User: The target is a nickel superoxide dismutase from a Chloroflexota bacterium. How does the starting minibinder sit on it?

Target: MNLREWIRPSRTVEAHCDLPCGIYDPEQARIEAESVYNIIKKYNDSKDDVYRQRAILIKEERAELAKHHLDVLWSDWYKPEKHDAKFPQLKEILKQAVTQGSKAKASVDLADAQKFLDLIDQVDQIWQKAGGPQETRVARPTAAPTRA

Starting design: GYRILARKYIVGGINLVMIFLYFDELTDEDADLLIEDVLNLIKKFKAKKVILQAYDVMGFISPKSEKNLLKIFKTLKKELKKKKIKLKIIYHPH

Predicted structure:
Amino acid sequence: MNLREWIRPSRTVEAHCDLPCGIYDPEQARIEAESVYNIIKKYNDSKDDVYRQRAILIKEERAELAKHHLDVLWSDWYKPEKHDAKFPQLKEILKQAVTQGSKAKASVDLADAQKFLDLIDQVDQIWQKAGGPQETRVARPTAAPTRA
Amino acid sequence: GYRILARKYIVGGINLVMIFLYFDELTDEDADLLIEDVLNLIKKFKAKKVILQAYDVMGFISPKSEKNLLKIFKTLKKELKKKKIKLKIIYHPH
Repeated sequence: MNLREWIRPSRTVEAHCDLPCGIYDPEQARIEAESVYNIIKKYNDSKDDVYRQRAILIKEERAELAKHHLDVLWSDWYKPEKHDAKFPQLKEILKQAVTQGSKAKASVDLADAQKFLDLIDQVDQIWQKAGGPQETRVARPTAAPTRA
Repeated sequence: GYRILARKYIVGGINLVMIFLYFDELTDEDADLLIEDVLNLIKKFKAKKVILQAYDVMGFISPKSEKNLLKIFKTLKKELKKKKIKLKIIYHPH
């Protein structure tokens, strides 16, 4: 048995799964941005041209996924009437995080990915203070991401 | 290592649990812990249906990680069948 048996799309009832609505957890963005950071590190450590080209393609995909998760927070979770008075910087931090995600996508500089992670950390700190559900996260690192 | 994010939904009066599994390298210990973590979440949420979506966030799955991921999927399928819990698994290689 191999993994190809499991690749199939599961779109039979996905319209009613409420996937984006059900989580709204900045951890999704952080996980993808940690991948961006780790891929940049692997890219910079490699001399193999094919490996480096694959690393760039995967990094761009993970960066777009991280931005997508932040966009979902912006569009579906963030509510000005609920959040602005208590968290006046949240709107700008979300915008900066998405913009930095675009910069990290185009970059092989670890500093750009680190700044992306730092901005996502700020979003998460506010999200937790705003009552984001914490019981849904489990983490078992084998190689520590720089910011876990 | 791996990350698990989970959320319960009530669909047609039953508990549906969506599980997002993100992984990069899966050791033998990771496989055992991951199975236990998923089963504990399913019990916590009293799930009757589970959709597990697994993402390789590095895009460079090793032979060991592939073997361990297959072990995880097969074990969860077996265990949830015994509990009469519907399981759908979707693998996203990158």

Reply: The binder's first strand pairs with the target's strand around Thr136 to Arg140. A binder loop carrying Met58 and Phe60 rests against target helices, while the binder's second helix and fourth strand cover target Leu3 and Trp6. All structures and binding changes here are computed predictions, not measurements.

User: What happens with histidine in place of Leu5 and tyrosine in place of Phe20?

Reply: The pair is predicted to be neutral, so the starting design remains the current lead. Binder His5 hydrogen-bonds to target Glu27 but loses leucine's contact with Gln28. Binder residue 20 leaves target Ile23 and hydrogen-bonds to Asp25. The pose shifts, and gains may offset losses.

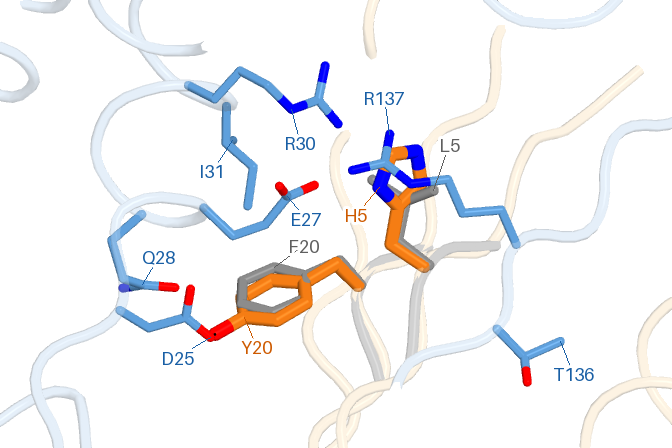
Histidine in place of Leu5 and tyrosine in place of Phe20 near target Asp25 and Glu27, with old side chains gray, new ones orange and target residues blue. The close-ups each come from a single predicted structure, whose polar contacts are dashed; the discussion ignores those that don't recur across predictions.

User: And proline in place of Asp24?

Reply: This variant is a far better predicted binder and becomes the current lead. Binder Asp24 only grazes target Thr142, and proline makes no lasting contact, so direct contacts don't explain the gain. Proline may stiffen its loop and favor the shifted pose, where binder Ile4 pairs with target Ala139.

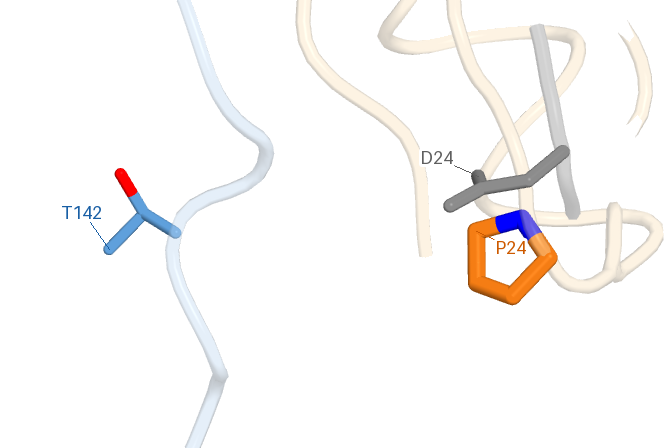
Proline in place of Asp24, with target Thr142.

User: What about methionine in place of Lys8 and lysine in place of Tyr22?

Reply: Together they are predicted to be beneficial, and both join the current lead. Binder residue 8 keeps its backbone bond to target Gln134 but loses the one to Glu135. Binder residue 22 still lies against target Ile31 and Glu34, and its hydrogen bond moves from Asn38 to Ser35. Lysine may suit the acidic Glu34, though neither edit is tested alone.

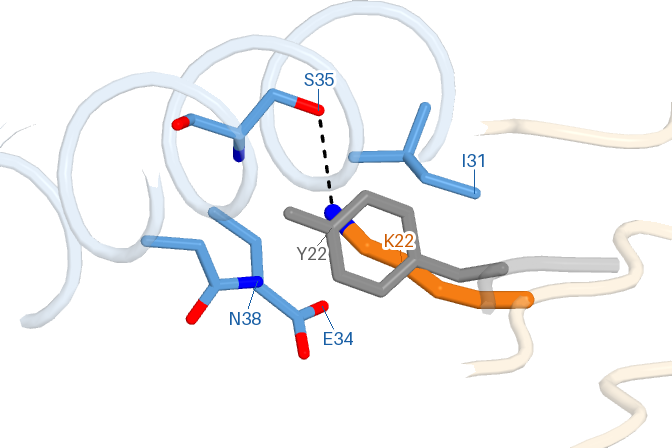
Lysine in place of Tyr22, with target Ile31, Glu34, Ser35 and Asn38.

User: Tyrosine in place of Leu5?

Reply: That gives a far poorer predicted binder. Leucine nestles among target Glu27, Glu135 and Arg137, whereas tyrosine loses Glu135. The larger ring may fit badly beside the paired strands.

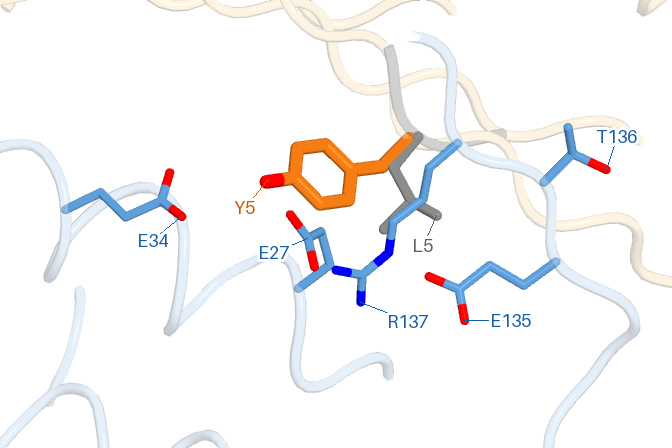
Tyrosine in place of Leu5, with target Glu27, Glu135 and Arg137.

User: How about asparagine in place of Phe45 and phenylalanine in place of Tyr55?

Reply: The combination is predicted to be strongly deleterious. Phe45, on the binder's first helix, covers target Glu135 and Thr136, and asparagine holds neither. Either ring at binder position 55 touches target Ile31. The pose shifts and strand pairing frays, perhaps for lack of helix support, though both edits could contribute.

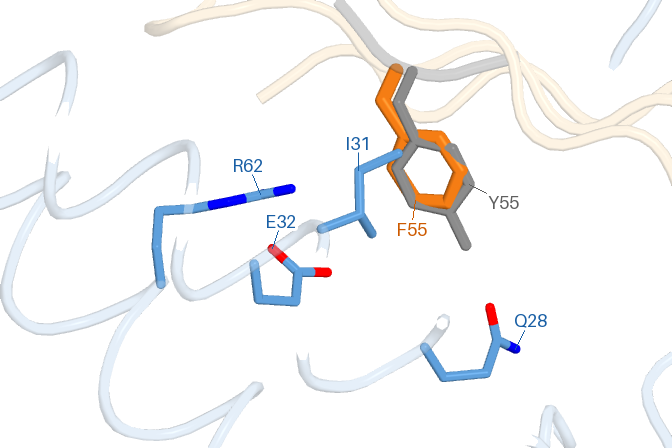
Phenylalanine in place of Tyr55, with target Gln28 and Ile31.

User: Valine in place of Ile61?

Reply: This edit is predicted to be neutral and isn't kept. The shorter side chain in this binder loop no longer reaches target Leu3, suggesting that this contact is dispensable.

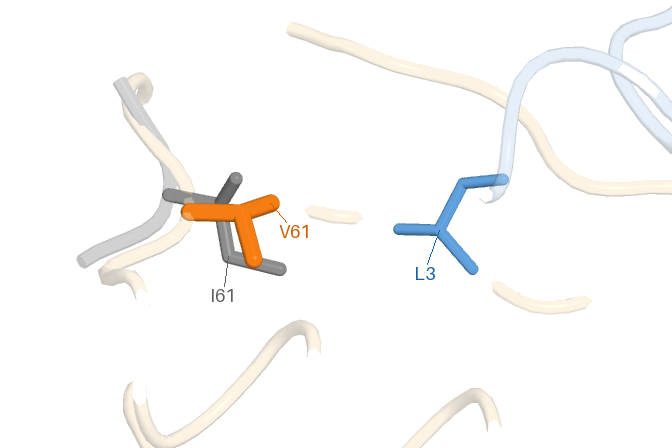
Valine in place of Ile61, with target Leu3.

User: What does isoleucine in place of Met58 do?

Reply: It makes a poorer predicted binder. From its loop, methionine reaches target Ile39, Lys42, Tyr51 and Ala55, and its backbone bonds to Arg54. Isoleucine has only a backbone bond to Lys42. A long, flexible chain probably enters this largely hydrophobic patch more easily than a branched one.

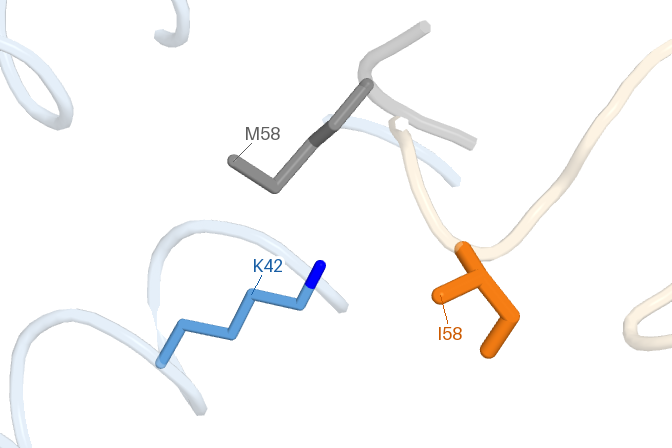
Isoleucine in place of Met58, with target Lys42.

User: Glutamine in place of Tyr9, with phenylalanine in place of His94?

Reply: These are predicted to be deleterious together. Binder Gln9 still touches target Ile23, Trp127 and Pro133 but lacks tyrosine's hydrogen bond to Asp25. The binder's terminal residue 94 moves from target Ile58 to Ile39 and Lys42. Either change could be responsible.

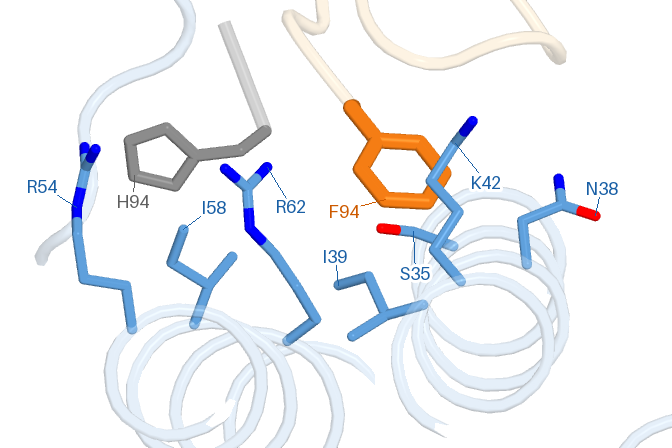
Phenylalanine in place of His94, with target Ile39, Lys42 and Ile58.

User: And phenylalanine in place of Arg7, with tryptophan in place of His92?

Reply: The variant is a far poorer predicted binder, and it cannot be placed reliably on the target. In the current lead, binder Arg7 forms salt bridges with target Asp25, Asp124 and Glu135, while binder His92 only brushes target Arg8 and Arg62. Removing the charge from that acidic cluster is a plausible cause, but tryptophan's bulk may also matter.

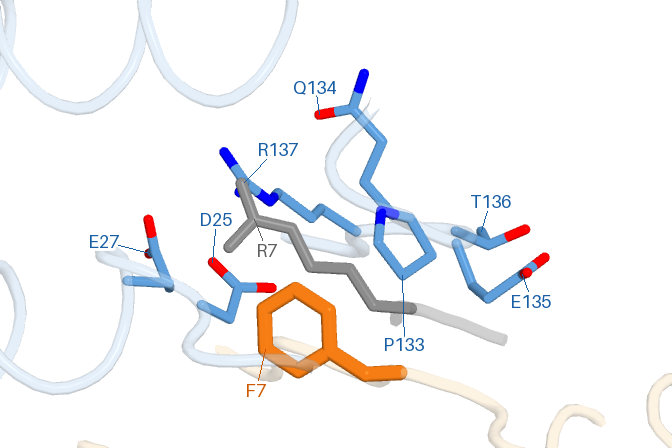
Phenylalanine in place of Arg7, with target Asp25, Pro133 and Glu135.

User: Leucine in place of Phe45?

Reply: This single edit is predicted to be strongly deleterious. The ring's packing on target Glu135 and Thr136 dwindles to a faint touch on Thr136, and binder Lys44 loses its hydrogen bond there. Hydrophobicity alone seems insufficient without the ring's size and shape.

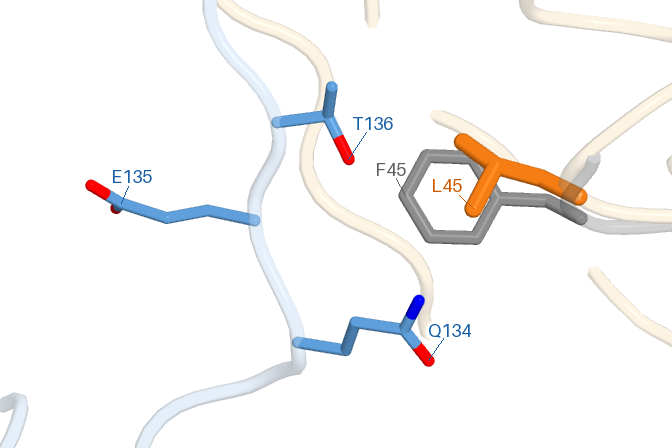
Leucine in place of Phe45, with target Glu135 and Thr136.

User: What about tryptophan in place of Gly1 and leucine in place of Lys44?

Reply: The result is a poorer predicted binder. Glycine skims target Arg140 to Thr142, while tryptophan reaches Ala144. Binder residue 44 trades its hydrogen bond to target Thr136 for packing on Arg137. The pose shifts and the binder's second helix loses contacts, which may outweigh the new packing.

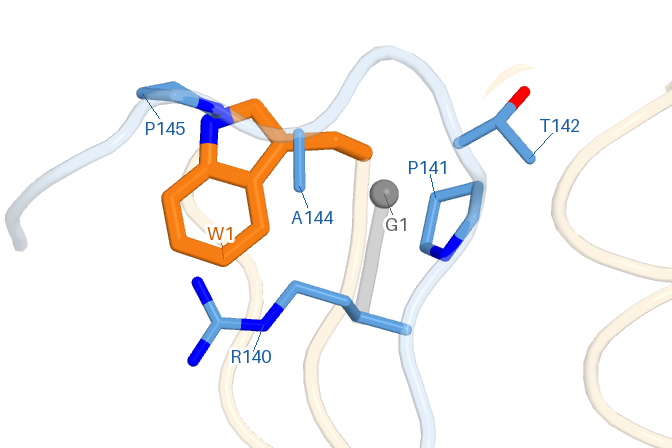
Tryptophan in place of Gly1, with target Thr142 and Ala144.

User: Aspartate in place of Gly1 and tyrosine in place of Phe73?

Reply: That pair is predicted to be deleterious. Aspartate gains packing on target Pro141 and Thr142, but residue 73, on the binder's second helix, loses target Leu3 and keeps only Trp6. A hydroxyl may be unwelcome in this greasy patch, though its effect isn't isolated.

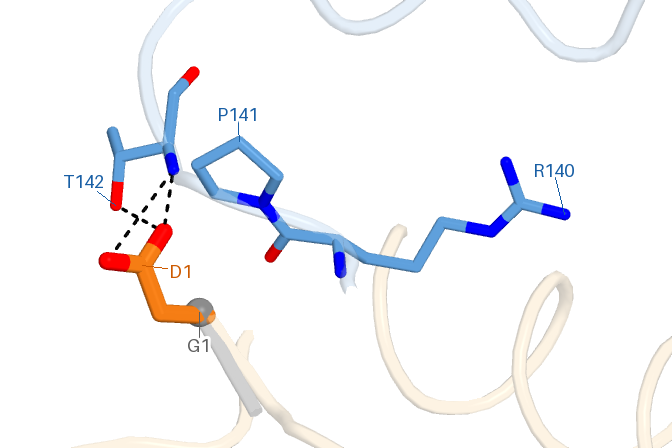
Aspartate in place of Gly1, with target Pro141 and Thr142.

User: Phenylalanine in place of Leu21?

Reply: It is predicted to be neutral, and the current lead stays. Leucine, on the binder's second strand, hardly meets target Ile31, and phenylalanine has no lasting target contact, so little seems at stake.

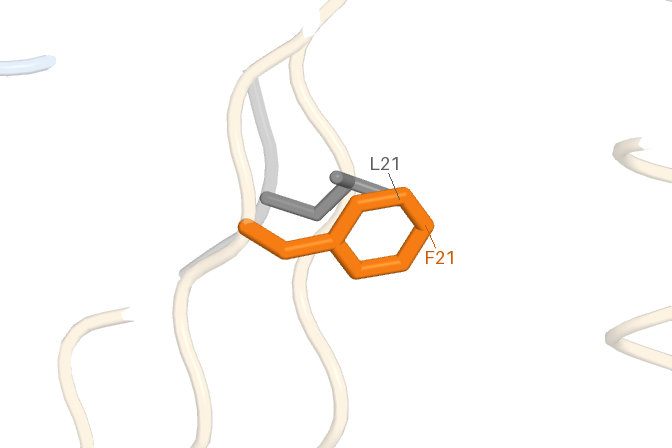
Phenylalanine in place of Leu21, with no target residue near enough to draw.

User: How does tyrosine in place of Leu41 fare?

Reply: It yields a far poorer predicted binder. This residue on the binder's first helix switches from target Thr136 to Ala139, and binder Tyr2 and Ile4 lose their backbone bonds to target Arg140 and Val138. The bigger side chain probably disturbs the strand pairing.

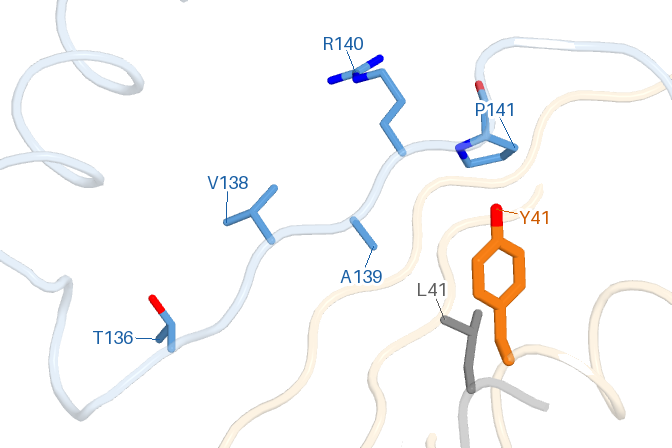
Tyrosine in place of Leu41, with target Thr136, Val138 and Ala139.

User: Leucine in place of both Tyr2 and Phe73?

Reply: The two edits are predicted to be strongly deleterious. Binder residue 2 gives up its packing and backbone bond with target Arg140 for contact with Pro141. Binder residue 73 leaves target Leu3 and Trp6 for Ile7. The pose shifts and the strands pair differently, so the loss could arise at either site.

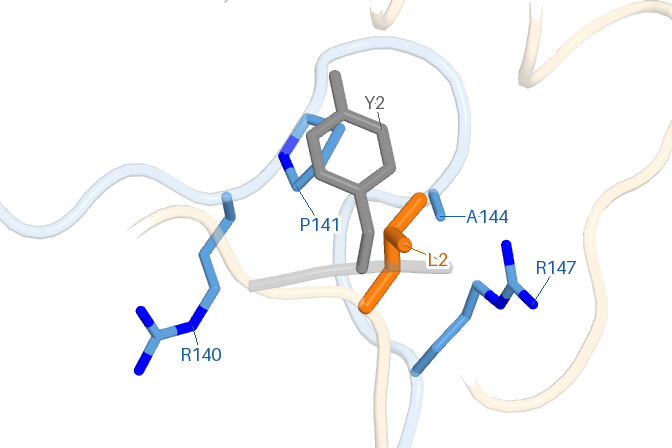
Leucine in place of Tyr2, with target Arg140 and Pro141.

User: Isoleucine in place of Leu33 and glutamine in place of Phe60?

Reply: This combination is predicted to be neutral and isn't carried forward. Isoleucine, on the binder's first helix, gains a contact with target Arg140 that leucine lacks. Binder loop residue 60 exchanges target Tyr51 and Arg54 for Lys42. The effects may be small or may cancel.

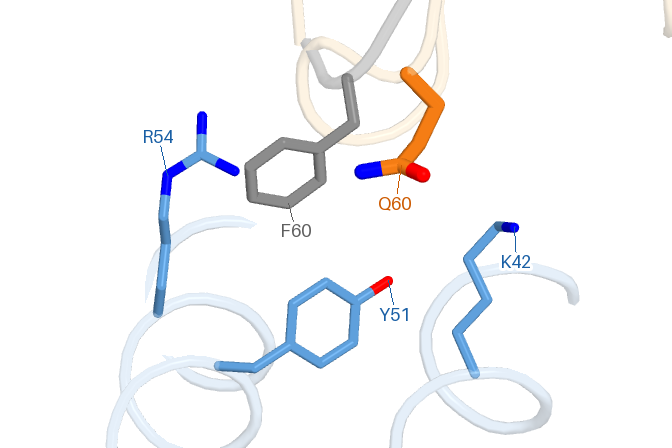
Glutamine in place of Phe60, with target Lys42, Tyr51 and Arg54.

User: Which design is best overall?

Reply: The one with methionine in place of Lys8, lysine in place of Tyr22 and proline in place of Asp24. It is a far better predicted binder than the start, with a confidently modelled interface.

Final design: GYRILARMYIVGGINLVMIFLKFPELTDEDADLLIEDVLNLIKKFKAKKVILQAYDVMGFISPKSEKNLLKIFKTLKKELKKKKIKLKIIYHPH

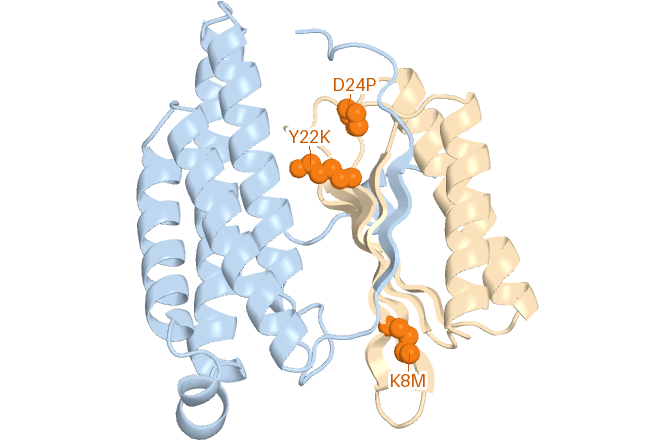
The final complex, with the target pale blue, the binder pale orange and the changed side chains as orange spheres.

User: What does this target want from a binder?

Reply: The predictions favor a binder strand paired along target Gln134 to Arg140, with compact Leu5 on it and Leu41 and aromatic Phe45 supporting it from the helix. They also favor flexible Met58 against the target's helices, proline at binder loop position 24, and Met8 together with Lys22.

Paired edits suggest, less firmly, keeping binder Arg7 in the target's acidic cluster, Tyr2 on target Arg140, Tyr9 bonded to target Asp25, and Phe73 on target Leu3 and Trp6. Binder positions 21 and 61 appear more tolerant. The predictions argue against tyrosine's bulk at binder positions 5 and 41, smaller side chains at 45, and branched isoleucine at 58.